Designing a nanobody against a Rickettsiales aspartate/glutamate leucyltransferase

How does a nanobody hold a surface that mixes oily side chains, charges and exposed backbone? This site on aspartate/glutamate leucyltransferase from a Rickettsiales bacterium spans strands, loops and helices, and any polar group buried there needs a partner to replace the water it loses. All structures and all verdicts on binding here are computed rather than measured.

Target sequence: MEQLSIKNKQVFKSLPFKCSYISSKKEQRLIVKLDREDKNQLHFNELMKRGFRRNLNHMYFPICSNCNSCMSSRIKIKEFKRSKSQRRNFNSNANLKFIENIEDNKKKRYELFLNYSHSRHSNSQMRLMTFEEFNNFLYKSPVKNKVFDLIDDENNILGVMLLDCLDNGLSAVYSFYNPCFLHKGLGTLMILKAVEITKELELDYLYLGYWISESKKMSYKAAFNNLEIFYDSSWQLLKT

Starting nanobody: EVQLVESGGGLVQAGGSLRLSCVASGIDISDSMLAWYRQPPGNERDWVATIYRSRTEYADSVKGRFTVSRDNAKNTLYLQMNSLEPEDTATYYCWDNAIMIWGQGTLVTVSS

Computed backbone of the complex, before any changes:
Amino acid sequence: MEQLSIKNKQVFKSLPFKCSYISSKKEQRLIVKLDREDKNQLHFNELMKRGFRRNLNHMYFPICSNCNSCMSSRIKIKEFKRSKSQRRNFNSNANLKFIENIEDNKKKRYELFLNYSHSRHSNSQMRLMTFEEFNNFLYKSPVKNKVFDLIDDENNILGVMLLDCLDNGLSAVYSFYNPCFLHKGLGTLMILKAVEITKELELDYLYLGYWISESKKMSYKAAFNNLEIFYDSSWQLLKT
Amino acid sequence: EVQLVESGGGLVQAGGSLRLSCVASGIDISDSMLAWYRQPPGNERDWVATIYRSRTEYADSVKGRFTVSRDNAKNTLYLQMNSLEPEDTATYYCWDNAIMIWGQGTLVTVSS
Repeated sequence: MEQLSIKNKQVFKSLPFKCSYISSKKEQRLIVKLDREDKNQLHFNELMKRGFRRNLNHMYFPICSNCNSCMSSRIKIKEFKRSKSQRRNFNSNANLKFIENIEDNKKKRYELFLNYSHSRHSNSQMRLMTFEEFNNFLYKSPVKNKVFDLIDDENNILGVMLLDCLDNGLSAVYSFYNPCFLHKGLGTLMILKAVEITKELELDYLYLGYWISESKKMSYKAAFNNLEIFYDSSWQLLKT
Repeated sequence: EVQLVESGGGLVQAGGSLRLSCVASGIDISDSMLAWYRQPPGNERDWVATIYRSRTEYADSVKGRFTVSRDNAKNTLYLQMNSLEPEDTATYYCWDNAIMIWGQGTLVTVSS
């Protein structure tokens, strides 16, 4: 019985371009459109398990010849344990709550997103988004998702995380946080909170995105134990 | 197949101008968020400018000197660079935010 049907017109491949992280190497991207409302969730579930990632209405997978530089990563939830530094982060921020779908927070999330976009080089291209475009980006998705707010005792939003839902896990698609609190490790904190949500839902994996072995800037993902990378057509435990 | 192809780079004296083009094929860019980035020698790629629909935004270092635009009928993104300085020397890349692909790059060298 056929459970997955992806038509050729949904699949595209880029021409080679220079890798952003390793100047001597090239990558291509295999791209799959999610443009079939009755199949999008099924396609997403299966493509994520094959190392694809979602951006808007597309799934993409990097193809690098003789290269292990950009690999999809996920945390295996079973027996996950925080490191010493992660425990300090989690405990020092114990007053912060991670709460799904507070409807009245849409404008506050947008204001935080703009502040984040103006303060972070990695998000500068997003500075021009309107409130409506931001709402479409965050809340209108071809697949099931959840939005979590990181809030303090006074109900101020310090961070936001978008999690896509799979049949076997959650995927950390996008996050942003108050730039005044960069020193508190809020990005790492939200990943640790998402691990707890994934455990509570009795799901197997938290998908994190790409791990880049040769990039000093992207090494932080290797700090999570039980991290798996997608390499050679299978998920393999990253040994450190 | 899909691609972005930059052109218009070259050697130019300080104070001069260049116009870069980025032609897309295999995709329609009319409703995409498009950006220019540049990579100076020995450095990482830096954001330069974004266009989405009719709105534009620029990095502080280029505001007032560079103008991003697009021609949807030609499926092309442009970067008009005026009052060029040696610090603008870089390989310039275009970026499509929806499908997350880069172009090949075009080298701009600004001599003093």

Residues are numbered sequentially along each chain, without antibody numbering. Changes are always in the nanobody, and the target's residues are marked as such.

Problem: How does the starting design respond to I51L+Y52W+R55E in CDR2, together with I101W in CDR3?

Solution: Predicted binding is greatly reduced, and the model cannot place the variant reliably. R55 originally forms a salt bridge with target E133 and a hydrogen bond to the backbone of target L128. Glutamate would set like charges together, a plausible cause, though the other changes may contribute.

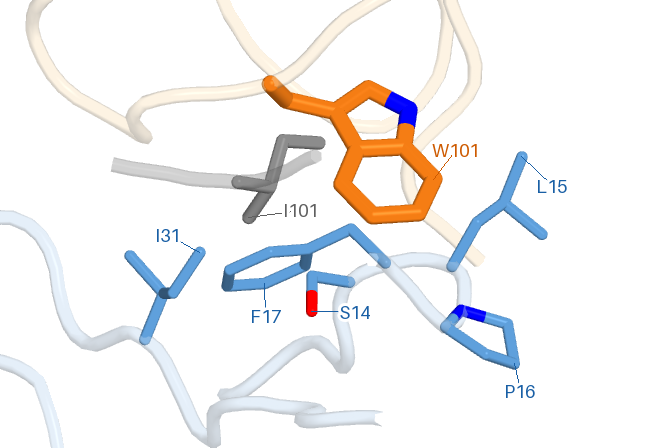
I101W near target L15, P16 and F17, with the old side chain gray, the new one orange and target residues blue. These views use one predicted model apiece and draw its polar contacts as dashes; a bond that most other predictions lack is treated as absent in the text.

Problem: What happens if the starting design instead takes T50N+Y52A+Y58F+I101F?

Solution: It ranks far worse, with no dependable binding mode. T50 hydrogen-bonds to the backbone of target Q125, Y52 covers target L128 and E133, and I101 rests against target F17. Shrinking Y52 while reshaping the others may disturb both patches.

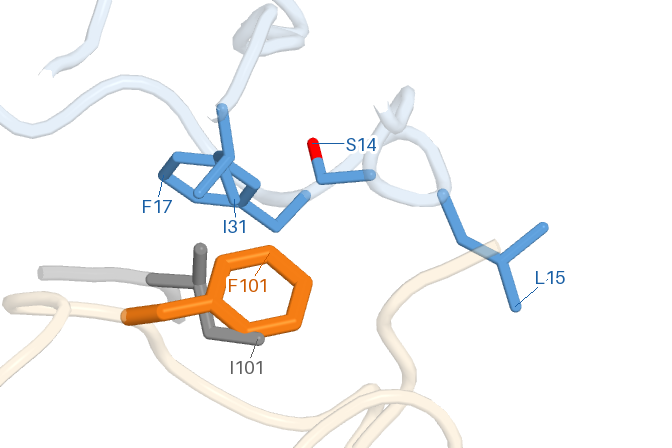
I101F near target S14, L15, F17 and I31.

Problem: How does Y52L+E57L+A98L, placing leucines in CDR2 and CDR3, compare with the start?

Solution: It ranks better and becomes the best design so far. L98 keeps the backbone hydrogen bond to target N55 and adds contact with target L56 and H58. L57 replaces a charge beside target L128 with hydrocarbon, while L52 only grazes target E133. Better nonpolar packing probably helps, although no single leucine can be credited.

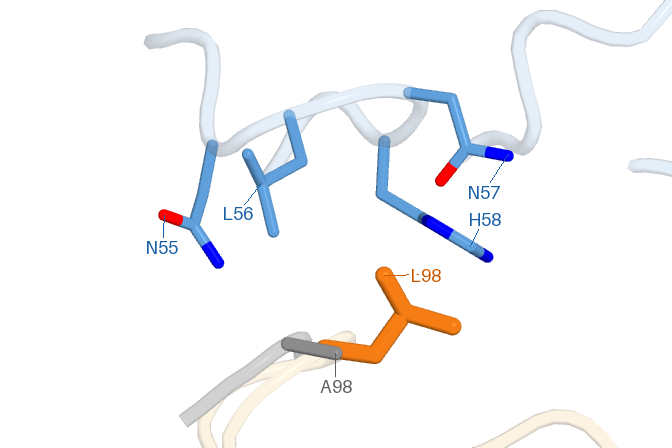
A98L beside target N55, L56 and H58.

Problem: With those leucines carried forward, what does T50A+N97F+I99Y+M100V do?

Solution: Predicted affinity falls sharply, and the complex is uncertain. Alanine cannot supply T50's side-chain hydrogen bond to target Q125. In CDR3, N97 and M100 bond through their backbones to target N55 and R29, while I99 lies against target I31 and H58. New rings and branching may distort this stretch.

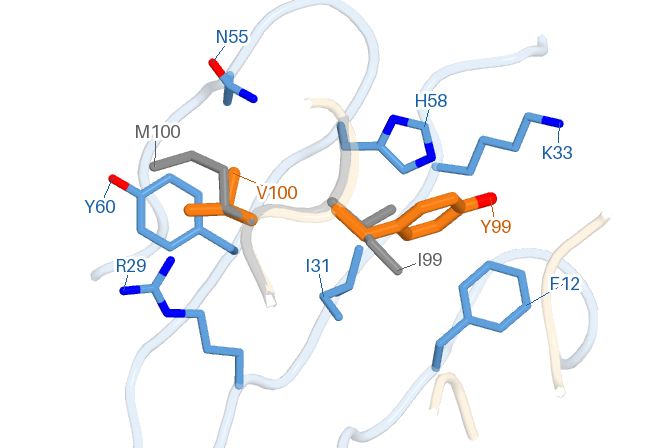
M100V and I99Y near target R29, I31, H58 and Y60, with the variant laid onto the earlier design's pose.

Problem: How does the leucine design fare with T50Y+I99V+I101Q?

Solution: The combination is predicted to be very damaging, and no trustworthy pose emerges. Tyrosine may crowd target Q125, valine offers less surface to target I31, and glutamine puts an amide beside the ring of target F17. Their effects cannot be separated.

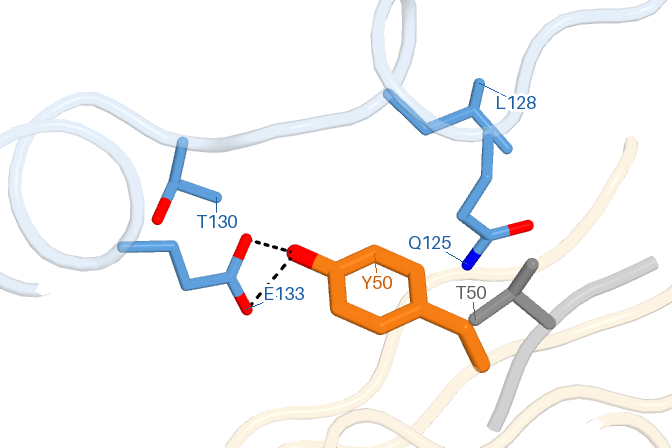
T50Y near target Q125, L128 and E133.

Problem: What follows from L98I+I99R, at adjacent CDR3 positions?

Solution: This variant is much less likely to bind, by the model. Both residues keep their partners, so the local contacts do not explain the drop, though arginine's charge may suit target I31 poorly. Farther away, framework D46 and W47 lose their bonds to target N123.

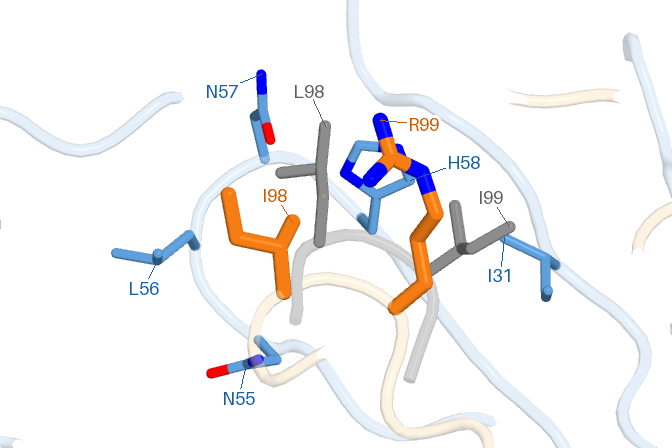
L98I and I99R beside target I31, L56 and H58.

Problem: Where does G26A+L57F+N97L, with a change in each CDR, rank?

Solution: It ranks far worse, and its placement is unresolved. G26 only brushes target F12, L57 touches target L128, and N97 bonds through its backbone to target N55. Leucine has that backbone too, so any harm at 97 may come through loop shape or lost polarity.

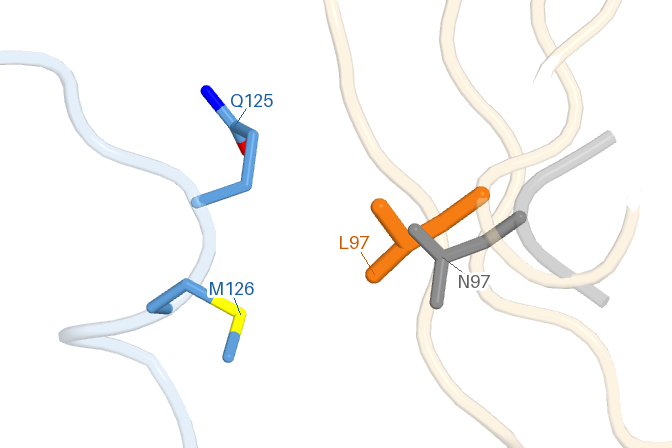
N97L near target Q125 and M126.

Problem: What comes of adding T50P+R53K to the leucine design's CDR2?

Solution: Predicted binding is improved, making this the best design so far. P50 gives up threonine's hydrogen bond but nestles against target S124 and Q125. In CDR1, M33 now touches that glutamine and L34 gains a backbone bond to it, while the bonds to target N123 disappear. K53 hardly reaches target E133, which suggests, without proving, that proline matters more.

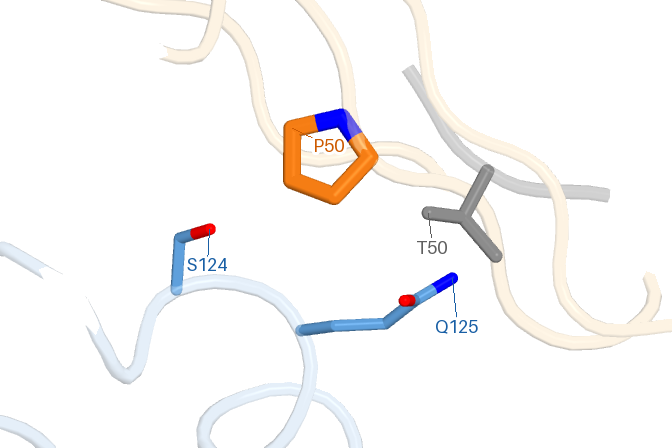
T50P beside target S124 and Q125.

Problem: Building on this proline design, what is the effect of G26P+I51R+R55K+L98Y?

Solution: Predicted affinity drops steeply, leaving no reliable pose. I51 has been making a backbone bond to target Q125, R55 bridging target L128 and E133, and L98 fitting against target L56 and H58. Added charge at 51 or bulk at 98 could upset these fits, as could the other changes.

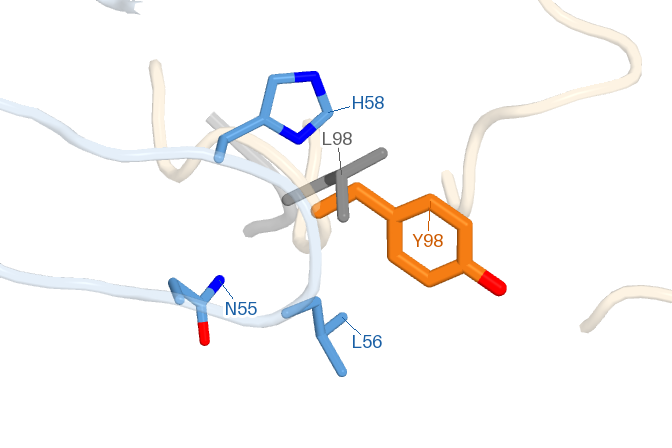
L98Y near target N55, L56 and H58.

Problem: How does the proline design take I51V+N97H?

Solution: It ranks much worse. H97 keeps the backbone bond to target N55, but V51, M33 and L34 lose their hold on target Q125, which framework W47 now touches. The interface appears to shift, and this pair alone cannot show which change moves it.

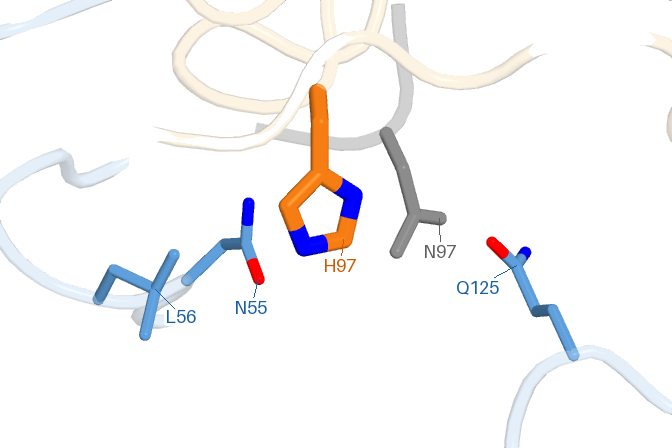
N97H near target N55, L56 and Q125.

Problem: What does the model make of L34F+L52A+R55K+T56R, in CDR1 and CDR2?

Solution: Predicted binding is strongly reduced. F34 keeps its backbone bond to target Q125, and R56 stays peripheral. A52 loses leucine's reach to target M129 and E133. K55 touches target L128 but makes neither of arginine's polar links, suggesting that positive charge alone cannot replace the broad guanidinium group.

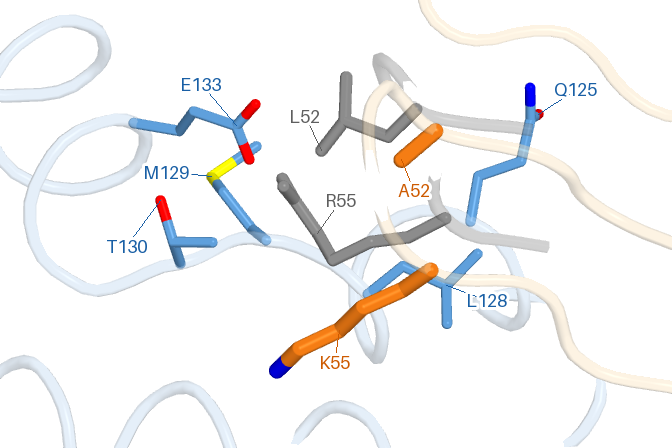
L52A and R55K near target L128, M129 and E133.

Problem: And what of R55L+I101E, one change each in CDR2 and CDR3?

Solution: The model finds binding far less likely and settles on no firm arrangement. Leucine cannot form the salt bridge to target E133. Glutamate could in principle pair with target R29, but it also brings charge to the isoleucine's place beside target F17.

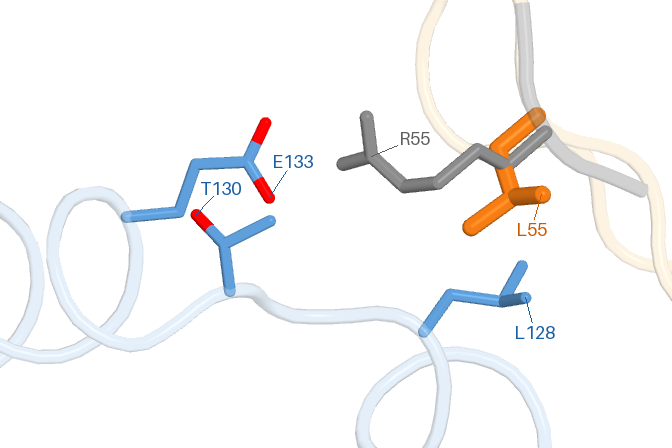
R55L near target L128 and E133, with the variant laid onto the earlier design's pose.

Problem: How does G26R+L52W+L57I+I101F compare with the proline design?

Solution: It ranks far worse. W52 gains a hydrogen bond to target E133 but leaves target M129, I57 trades target S124 for R127, and F101 loses target R29. R26 remains marginal. I51's bond to target Q125 also goes, so the larger rings may be displacing their neighbours.

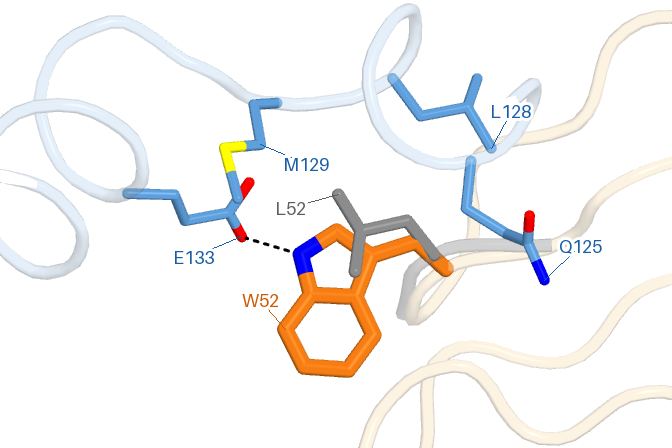
L52W near target L128, M129 and E133.

Problem: What results from reworking CDR3 with N97R+L98N+M100I+I101M?

Solution: The set is predicted to be highly damaging, with no credible pose. These positions had contacted target F17, R29, N55, L56, H58 and Y60. Asparagine at 98 removes a nonpolar contact surface, and branching at 100 may strain the backbone, but neither idea is tested alone.

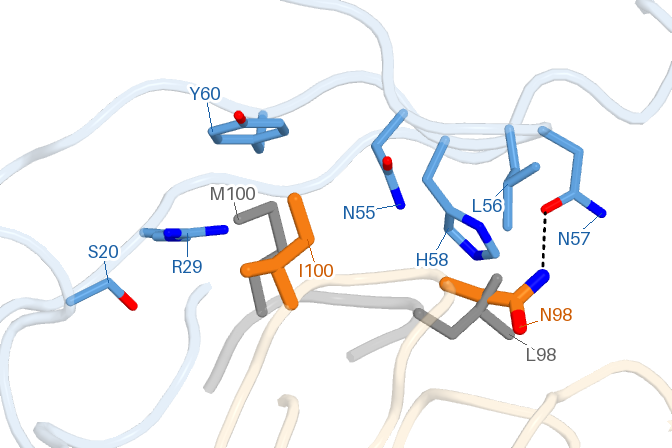
M100I and L98N near target R29, N55, H58 and Y60.

Problem: How does the proline design fare with I51V+K53H+S54D+M100Q?

Solution: Predicted affinity rises, and this becomes the best design so far. H53 meets and hydrogen-bonds to target E133, which lysine scarcely reached, a plausible source of the gain. Q100 keeps the backbone bond to target R29 and contact with target Y60, while D54 has no lasting partner. V51 retains its bond to target Q125, pointing to N97H as the likelier trouble in I51V+N97H.

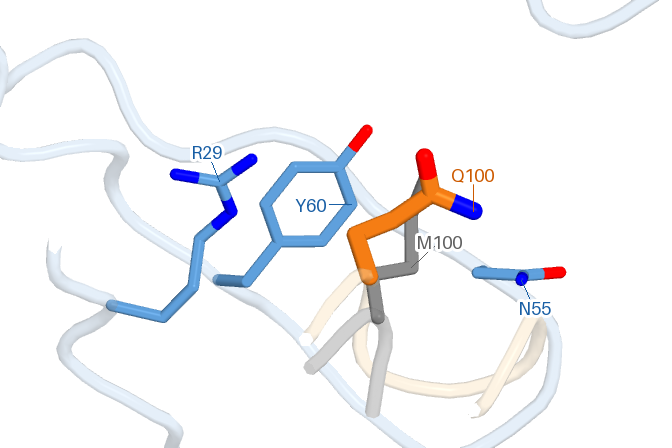
M100Q beside target R29, N55 and Y60.

Problem: Starting from that design, what does L52K+N97Q+L98A+Q100K do?

Solution: Predicted binding is greatly reduced. K52 gains a salt bridge to target E133 but abandons target L128 and M129. A98 loses target L56 and H58, and K100 leaves target Y60. Q97 keeps its backbone bond, but M33 and L34 release target Q125. The new ion pair apparently cannot repay these losses.

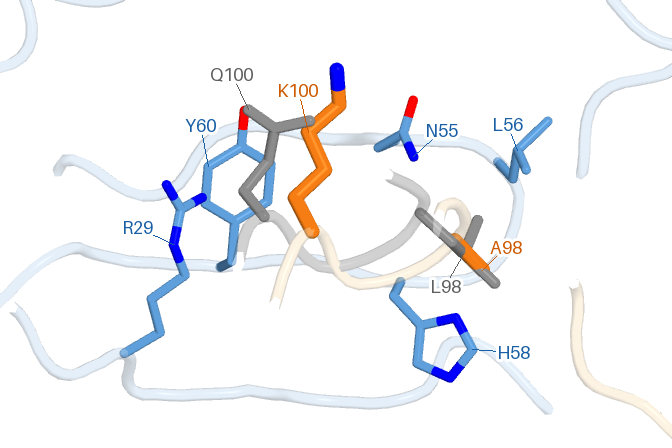
Q100K and L98A near target R29, L56, H58 and Y60.

The best design overall carries T50P+I51V+Y52L+R53H+S54D+E57L+A98L+M100Q. It ranks far better than the start, and its interface is predicted with confidence.

Final nanobody: EVQLVESGGGLVQAGGSLRLSCVASGIDISDSMLAWYRQPPGNERDWVAPVLHDRTLYADSVKGRFTVSRDNAKNTLYLQMNSLEPEDTATYYCWDNLIQIWGQGTLVTVSS

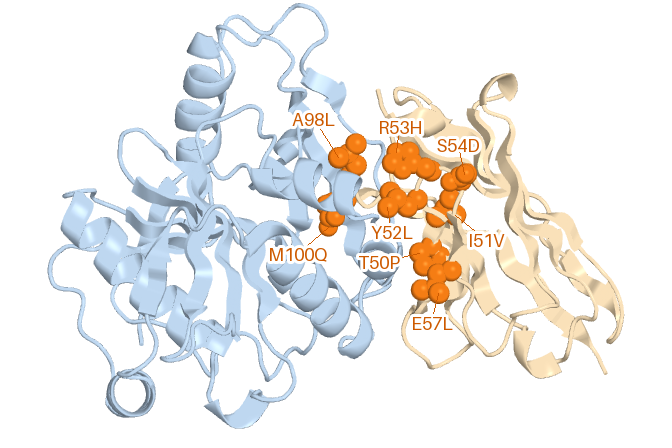
The final complex, with the target pale blue, the nanobody pale orange and side chains that differ from the start as orange spheres.

What does this target want? Around its S124 to E133 stretch, the predictions favor proline at nanobody position 50, leucines at 52 and 57 against target L128, and histidine at 53 and arginine at 55 as partners for target E133. The backbones of M33, L34 and V51 should stay within bonding reach of target Q125.

In CDR3, they favor asparagine at 97 and medium-sized aliphatic side chains at 98, 99 and 101, facing target L56, H58, I31 and F17. Position 100 accepts methionine or glutamine beside target Y60. The framework helps too, with V2 pairing its backbone with target K13 and L15, and W102 against target F17.

The predictions discourage replacing R55, N97, I99 or I101, putting tryptophan, alanine or lysine at 52, and trading nonpolar fit for an extra polar bond. Because every variant combines changes, these preferences are inferences from patterns rather than isolated effects.